# Fitting a helical minibinder to an LprI-like domain

A glycine, the first of a pair in a short loop, offers bare backbone at one end of this binding site. Beyond it lie hydrophobic side chains bordered by acidic ones. The target is the lysozyme inhibitor LprI-like N-terminal domain-containing protein of Noviherbaspirillum sp. Root189.

Target sequence: MNMVKQFQSHIERRRVALLLAALFMATAGTQANANECTEADLKFSKEYDSCMDKSGGVTVDMRACIHNELERQDVRLNRVYQKYSASLVPNVLKSLREAQRAWIQYRNKDCAWAGAPDENATLGPLIIDGCHLDMTVRRANEFESLLSPR

Starting binder: MNRYEYKRKILQQIIESIDRATKKFSKKFKGSDKEYLVEKLEKMIEELKNTDDDDKKEEIIEEAVKIVREVRR

Predicted complex (target, then binder):
């Protein structure tokens, strides 16, 4: 069941949902109070924080911490996405699905690009993994914000 | 967030992780054979805090992590 492999489940979810351009421009929203965009607003688990604290900067250990948090945040993203999607009329739902699918592809490629200059160093995979985690958390926060009454 | 922001964020997370480990090592290994390694880490962390060059940070981090592994051995 949760055997959808931690990394494979992250990969499989990349195809589920897309909303790219608006989120790529998430820096533009002043009304983004939805302003999800400060580091202090990122919702990492206590488990992640403790794991990273114990890693001592060792790449293998840091990557394990990030991968475990990615699994948790992918579950969260799917949950808030499905909850928001359930409130939508068909034409809006169709547009959201298309955008979320594009967002998954954008995330995968943007994070690969972010790590590419360092691909021959241990830093490269960390940059890629950190990018995936950061974008996933920010996306989940955005859908969660859309669920809040205004 | 752009590519340079992700690299910079990761570098900072690594530095903070090394710093926290080093503070624990300082208490645990005071007076031991490993104290010289912990003192080297402390100096490297101070250098990292005063360095703005990400490439230079990366070089120092690689060496510091080798020392962390040696202390934990």
């Amino acid at each position: 069941m949760n055997m959808v492999k931690q990394f494979q489940s992250h990969i499989e979810r990349r195809r589920v949902a897309l909303l790219l351009a608006a989120l790529f421009m998430a820096t533009a929203g002043t009304q983004a109070n939805a302003n999800e965009c400060t580091e202090a607003d990122l919702k990492f688990s206590k488990e992640y924080d403790s794991c990273m604290d114990k890693s001592g900067g060792v790449t293998v250990d840091m990557r394990a911490c990030i991968h475990n948090e990615l699994e948790r945040q992918d579950v969260r993203l799917n949950r808030v996405y499905q909850k928001y999607s359930a409130s939508l009329v068909p034409n809006v739902l169709k547009s959201l699905r298309e955008a979320q699918r594009a967002w998954i592809q954008y995330r995968n490629k943007d994070c690969a690009w972010a790590g590419a200059p360092d691909e021959n160093a241990t830093l490269g995979p960390l940059i890629i993994d950190g990018c995936h985690l950061d974008m996933t958390v920010r996306r989940a926060n955005e859908f969660e914000s859309l669920l809040s009454p205004r | 967030m752009n590519r340079y922001e992700y690299k910079r964020k990761i570098l900072q997370q690594i530095i903070e992780s090394i710093d926290r480990a080093t503070k624990k090592f300082s208490k645990k290994f005071k007076g031991s054979d490993k104290e010289y390694l912990v003192e080297k880490l402390e100096k490297m962390i101070e250098e990292l805090k005063n360095t703005d060059d990400d490439d230079k940070k990366e070089e120092i981090i690689e060496e510091a992590v080798k020392i962390v592994r040696e202390v934990r051995r």

The 73-residue binder meets the target with helices 1 and 3. Each trial alters the running best, initially the starting design. All structures and binding effects here are computed rather than measured.

## Trial 1: Ile18Tyr

Ile18Tyr makes predicted binding much weaker. The binder's Ile18, in helix 1, only grazes the target's Gly56 and Gly57, and with tyrosine no reliable complex emerges. The ring may be too bulky beside this loop.

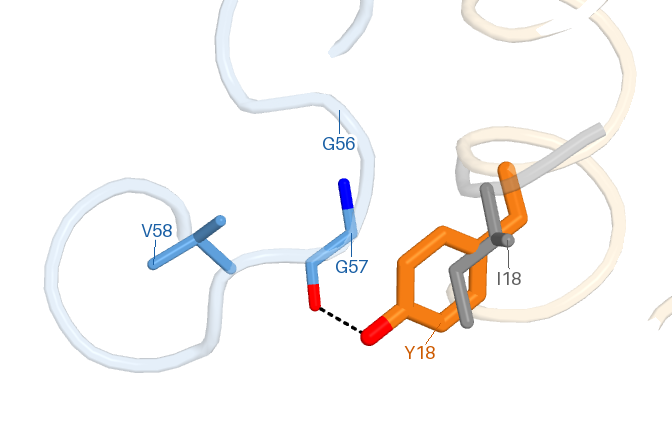
Ile18Tyr near target Gly56, Gly57 and Val58, with the old side chain gray, the new one orange and target residues blue. Only one of the repeated predictions is pictured each time, with dashes for its possible hydrogen bonds; only those that persist from model to model count as bonds in the text.

## Trial 2: Gln13Met and Arg72Thr

Following Gln13Met and Arg72Thr, the target is expected to be bound worse than by the running best. In helix 1, Met13 settles against the target's Met52 and Met62, which glutamine only brushed. In helix 3, Thr72 loses arginine's hydrogen bonds to the backbone of target Lys54 and Ser55. Either change could be responsible.

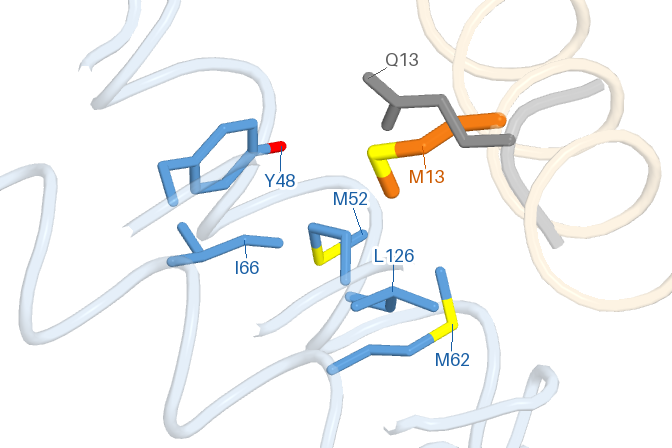
Gln13Met with target Tyr48, Met52 and Met62.

## Trial 3: Ala21Ser and Val65Asn

With Ala21Ser and Val65Asn included, the binder is predicted to track the running best closely. Ser21 in helix 1 stays marginal, like alanine. Asn65 in helix 3 keeps valine's contact with target Val58 and hydrogen-bonds to Gly57 and Thr59. These bonds may merely repay the cost of taking polar groups out of water.

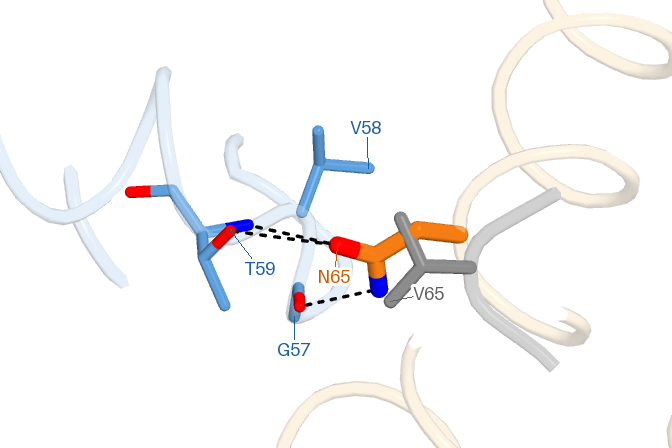
Val65Asn with target Gly57, Val58 and Thr59.

## Trial 4: Arg3Trp

The binder with Arg3Trp is a weaker predicted hit than the running best. At the start of helix 1, tryptophan still lies against the target's Trp113, Ala114 and Pro117, but loses arginine's salt bridge to Asp118 and hydrogen bond to the Ala114 backbone. The large ring apparently offers nothing to compensate.

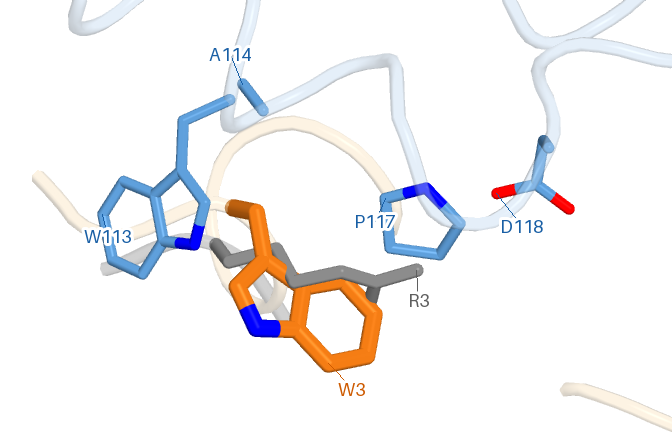
Arg3Trp with target Trp113, Ala114, Pro117 and Asp118.

## Trial 5: Val68Ala

Relative to the running best, Val68Ala seems to strongly disfavor the modelled complex. Val68 in helix 3 rests on the target's Gly56, and alanine falls short. Binder Arg69 also loses target Val58, and Arg72 its bond to Ser55. Since glycine has no side chain, the binder probably must supply the bulk that seats this loop.

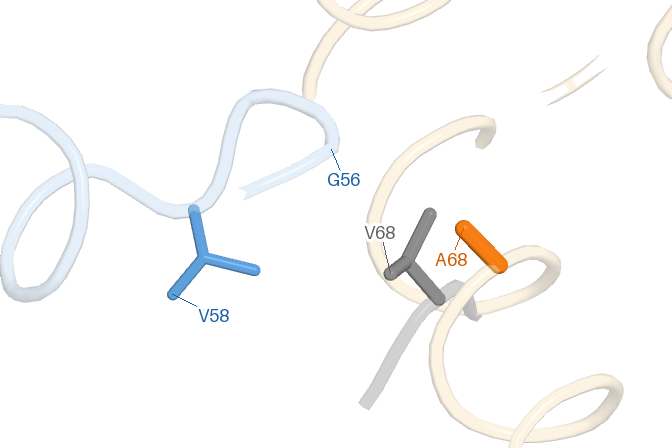
Val68Ala with target Gly56 and Val58.

## Trial 6: Ile10Met and Gln13Tyr

Ile10Met with Gln13Tyr is a loss for predicted binding. In helix 1, Met10 keeps isoleucine's contact with target Leu126 but drops Ile127. Tyr13 leans on target Met52, while binder Ser17 loses its bond to that residue's backbone. As in trial 2, a larger residue at 13 accompanies a loss, though neither trial isolates it.

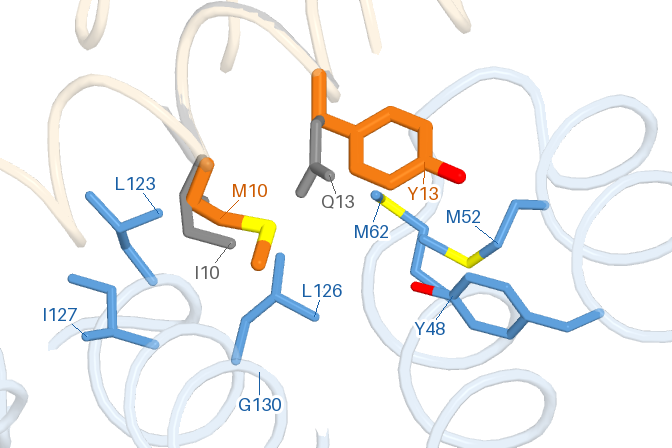
Ile10Met and Gln13Tyr near target Met52, Leu126 and Ile127, with the old binder laid onto the new pose.

## Trial 7: Lys9Ala

Lys9Ala makes no real difference to predicted binding. Lys9 in helix 1 pairs with the target's Asp134 but also sits near positive Arg138. Alanine removes attraction and repulsion together, which may cancel. Binder Gln13 meanwhile gains a hydrogen bond to target Tyr48.

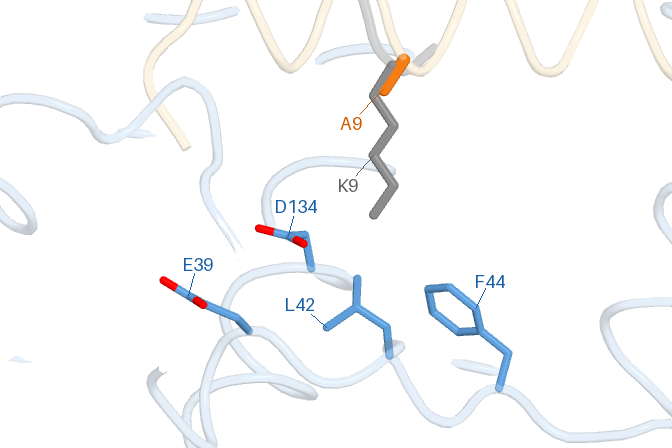
Lys9Ala with target Glu39 and Asp134.

## Trial 8: Tyr6Asp

Following Tyr6Asp, the target should be bound about as well as by the running best, the prediction suggests. Tyr6 in helix 1 covers target Cys131 and Asp134, whereas aspartate only skims Ala114 and Ile127. The ring seems dispensable, although a new salt bridge from binder Arg3 to target Asp110 may mask a cost.

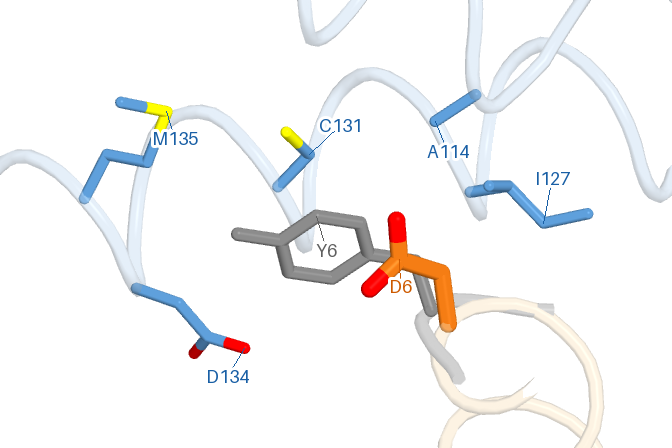
Tyr6Asp with target Ile127, Cys131 and Asp134.

## Trial 9: Tyr6Asp, Ile10Leu, Glu62Arg and Arg72Val

As long as Tyr6Asp, Ile10Leu, Glu62Arg and Arg72Val are all included, the binder is predicted to badly underperform the running best. The changes disturb binder contacts at 6, 10 and 72, and reverse a helix 3 charge that had no lasting target partner. No dependable pose remains to explain the result. Asp6 was tolerated alone, which points to the others or the combination.

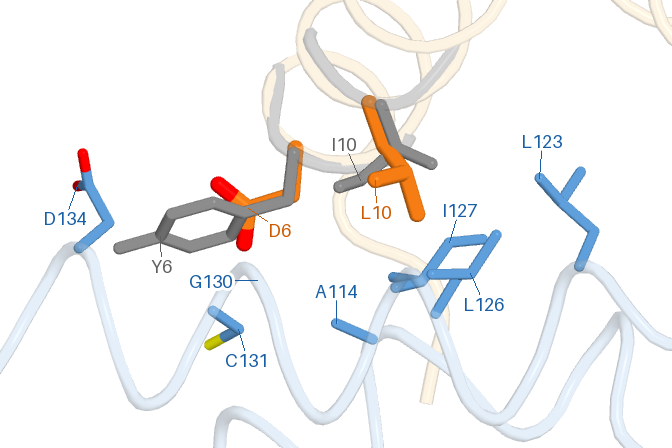
Ile10Leu and Tyr6Asp near target Leu126, Ile127 and Asp134, with the variant laid onto the earlier design's pose.

## Trial 10: Ile18Tyr and Ala21Tyr

The binder with Ile18Tyr and Ala21Tyr is a far weaker predicted hit than the running best. Both original residues skirt the target's Gly56, and again the complex cannot be placed with confidence. Tyr18 alone did as much, so this says little about Tyr21.

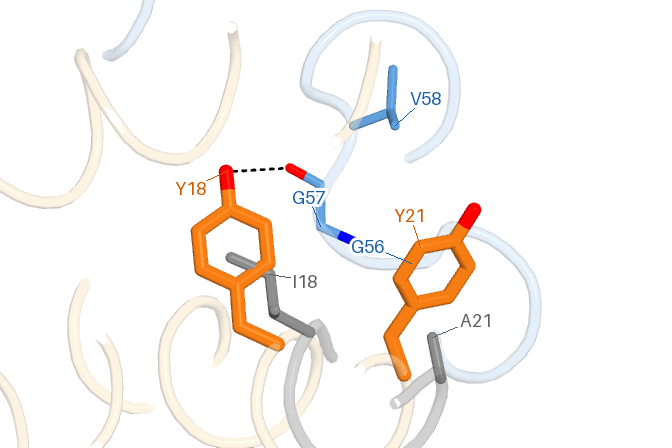
Ile18Tyr and Ala21Tyr with target Gly56, Gly57 and Val58.

## Trial 11: Lys7Arg, Lys9Arg, Leu11Met and Arg72Ser

Relative to the running best, Lys7Arg, Lys9Arg, Leu11Met and Arg72Ser seem to leave modelled complex formation unaffected. In helix 1, Arg7 keeps target Ile127 but gives up Asp118 and Leu123. Arg9 adds a salt bridge to target Glu39, and Met11 touches Leu123 as leucine did. Ser72 loses arginine's backbone bonds. Gains and losses may offset each other.

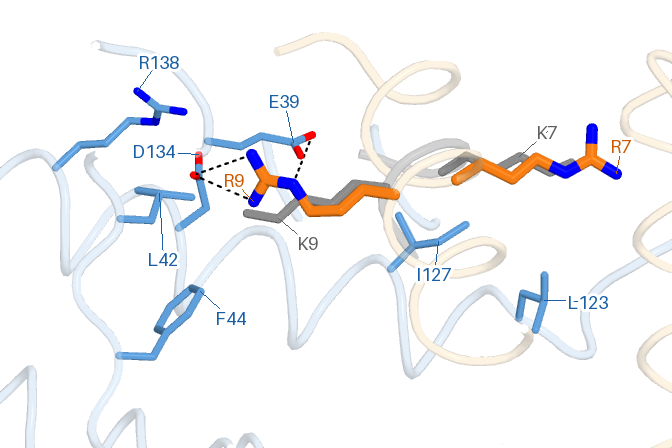
Lys9Arg and Lys7Arg with target Glu39, Ile127, Asp134 and Arg138.

## Trial 12: Tyr6Phe and Leu11Met

Tyr6Phe with Leu11Met is binding-neutral in the prediction. Phe6 extends the ring's contacts to the target's Ile127 and Gly130, and Met11 again meets Leu123. The wider hydrophobic contact brings no evident reward.

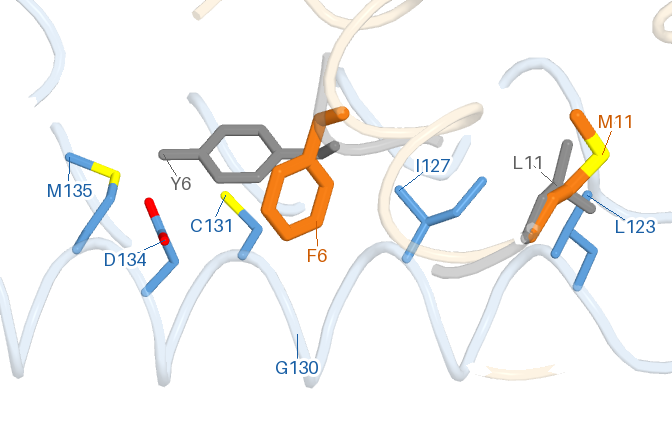
Tyr6Phe and Leu11Met with target Leu123, Ile127, Gly130 and Cys131.

## Trial 13: Lys7Arg

Lys7Arg makes predicted binding stronger. Arginine trades lysine's contacts with target Asp118 and Leu123 for a hydrogen bond to the Asn120 backbone, while keeping Ile127. Binder Arg3 now bonds to the backbone of target Trp113 and Ala116, and binder Glu58 no longer sits close to the like-charged Asp118. This rearrangement may explain a benefit that the accompanying changes perhaps hid in trial 11. Arg7 is carried forward.

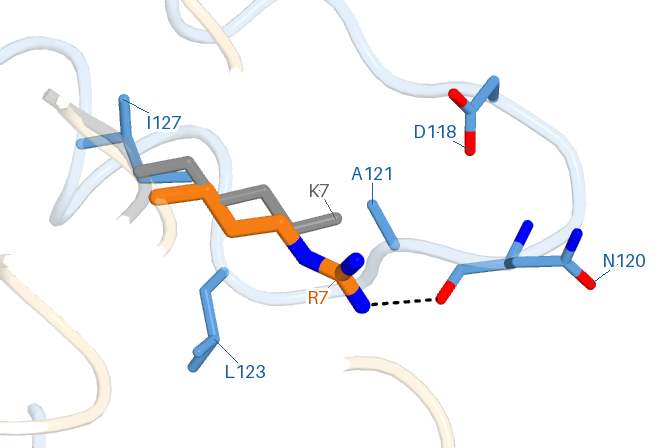
Lys7Arg with target Asp118, Asn120, Leu123 and Ile127.

## Trial 14: Arg3Pro

Following Arg3Pro, the target is expected to be bound about as well as by the running best. Proline stays against target Trp113 and Ala114 without arginine's polar bonds, so those bonds are not essential. Unlike tryptophan in trial 4, proline is compact and suits a helix's first turn. Binder Arg7, absent then, also takes over the Asp118 salt bridge, which may compensate.

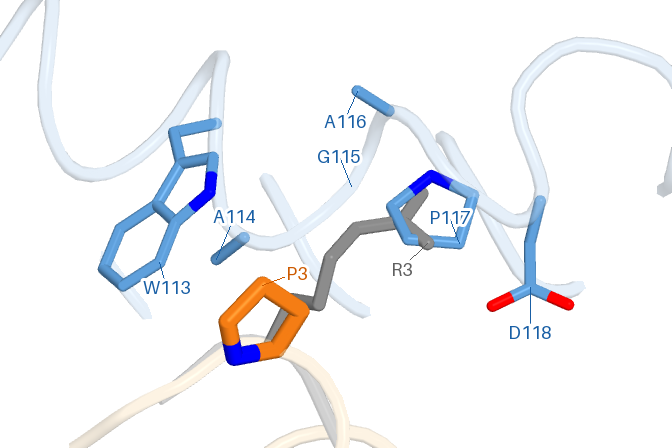
Arg3Pro with target Trp113, Ala114, Pro117 and Asp118.

## Trial 15: Ser17Ala

With Ser17Ala included, the binder is predicted to outbind the running best. Ser17 in helix 1 hydrogen-bonds to the target's Met52 backbone and presses on Gly56, while alanine only brushes them. The contacts do not explain the gain. Alanine may help by favoring the helix and sparing a hydroxyl from burial. Ala17 is kept.

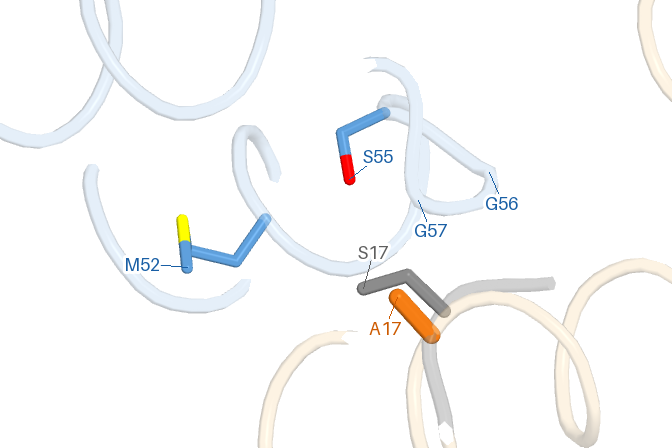
Ser17Ala with target Met52, Ser55, Gly56 and Gly57.

## Trial 16: Arg72Trp

The binder with Arg72Trp is a predicted hit comparable to the running best. Tryptophan replaces hydrogen bonds to the target's Lys54 and Ser55 backbone with contact against Ser55 and Gly56. This end of helix 3 apparently has room for a ring.

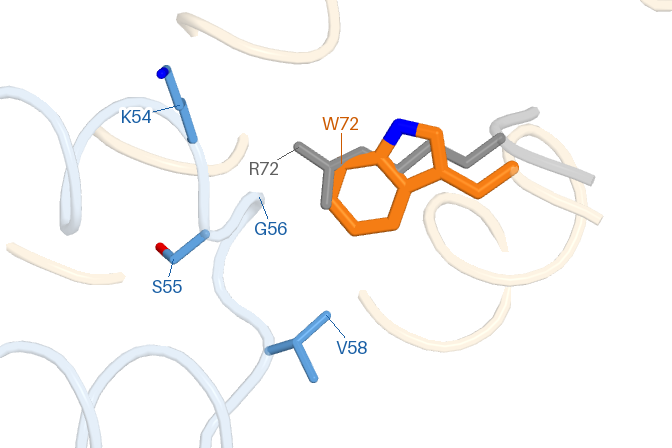
Arg72Trp with target Lys54, Ser55 and Gly56.

## Trial 17: Gln12Arg and Arg20Lys

Relative to the running best, Gln12Arg and Arg20Lys seem to favor the modelled complex. In helix 1, Arg12 reaches the target's Glu39, where glutamine had no partner, and Lys20 preserves the salt bridge to Asp53. The added charge is a plausible cause, but it is not tested alone and its bridge does not persist in later models. Both changes are kept.

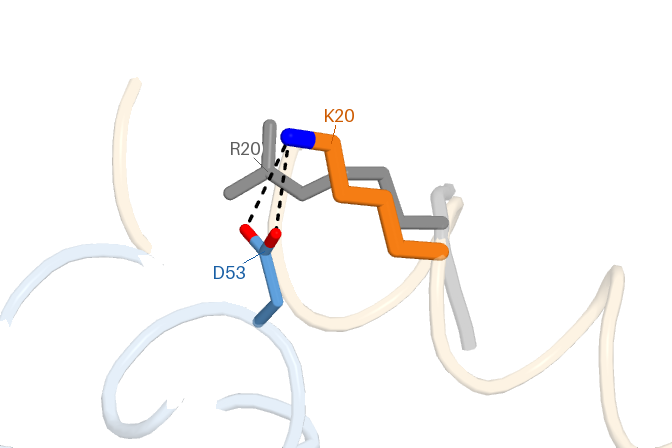
Arg20Lys with target Asp53.

## Trial 18: Tyr6Arg, Ile10Met, Glu16Lys and Tyr36His

Together, Tyr6Arg, Ile10Met, Glu16Lys and Tyr36His are a gain for predicted binding. Arg6 keeps target Cys131 and forms a salt bridge with Asp134, despite nearby Arg138. Met10 this time holds both Leu126 and Ile127. Lys16 brings positive charge to the fringe of target Asp53, while position 36, in helix 2, stays off the interface. Better charge matching may contribute, but no single change can claim the credit. All four are carried forward.

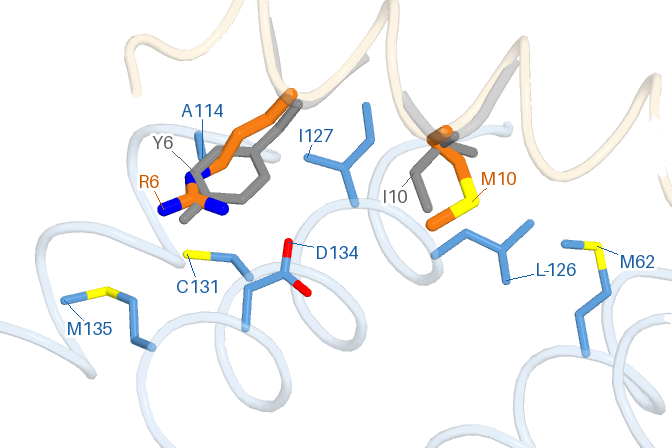
Tyr6Arg and Ile10Met with target Leu126, Ile127, Cys131 and Asp134.

## Trial 19: Arg12Tyr and Ala21Lys

Arg12Tyr and Ala21Lys make predicted binding about the same. Neither residue at 12 holds a stable target contact here. Lys21 meets target Gly56 and bonds to the Lys54 backbone, while binder Arg72 loses its bonds to Lys54 and Ser55, suggesting an even exchange.

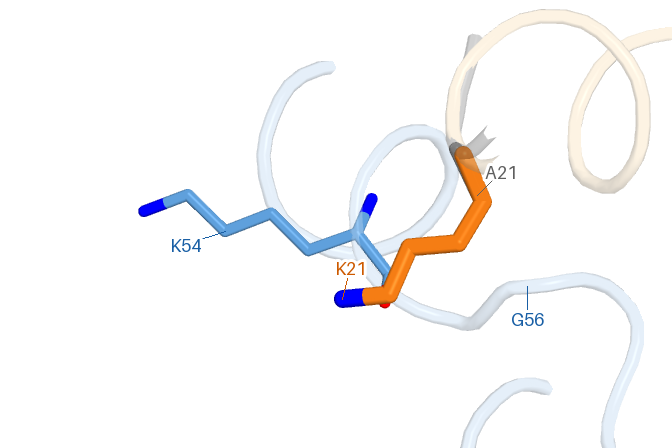
Ala21Lys with target Lys54 and Gly56.

## What this target wants

The overall best is the design from trial 18, carrying Tyr6Arg, Lys7Arg, Ile10Met, Gln12Arg, Glu16Lys, Ser17Ala, Arg20Lys and Tyr36His. Its modelled interface is confident, and its predicted binding far exceeds that of the start.

Final binder: MNRYERRRKMLRQIIKAIDKATKKFSKKFKGSDKEHLVEKLEKMIEELKNTDDDDKKEEIIEEAVKIVREVRR

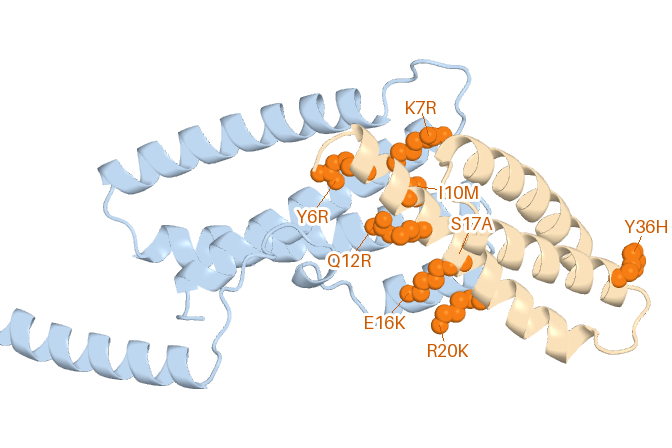
The final complex, with the target pale blue, the binder pale orange and side chains that differ from the start as orange spheres.

The predictions favor a close fit around the target's Gly56 loop: valine at binder position 68, alanine at 17 and isoleucine rather than tyrosine at 18. Binder Val65, Arg69 and Arg72 also meet this loop, though 65 and 72 tolerate some alternatives.

Along helix 1, the favored design places hydrophobic Met10, Leu11 and Ile14 against the target's Leu126, Ile127, Leu123 and Met62, with Gln13 bonding to Tyr48. Positive side chains surround them: binder Arg3 pairs with target Asp118, Arg6 and Lys9 with Asp134, and Lys20 with Asp53. Arginine at 7 is the one basic substitution that helps when tested alone.

The predictions argue against shrinking Val68, against tyrosine at 18 or tryptophan at 3, and more tentatively against enlarging Gln13. They also give no reason to chase contacts for their own sake, since added hydrogen bonds can be neutral and removing one can accompany a gain.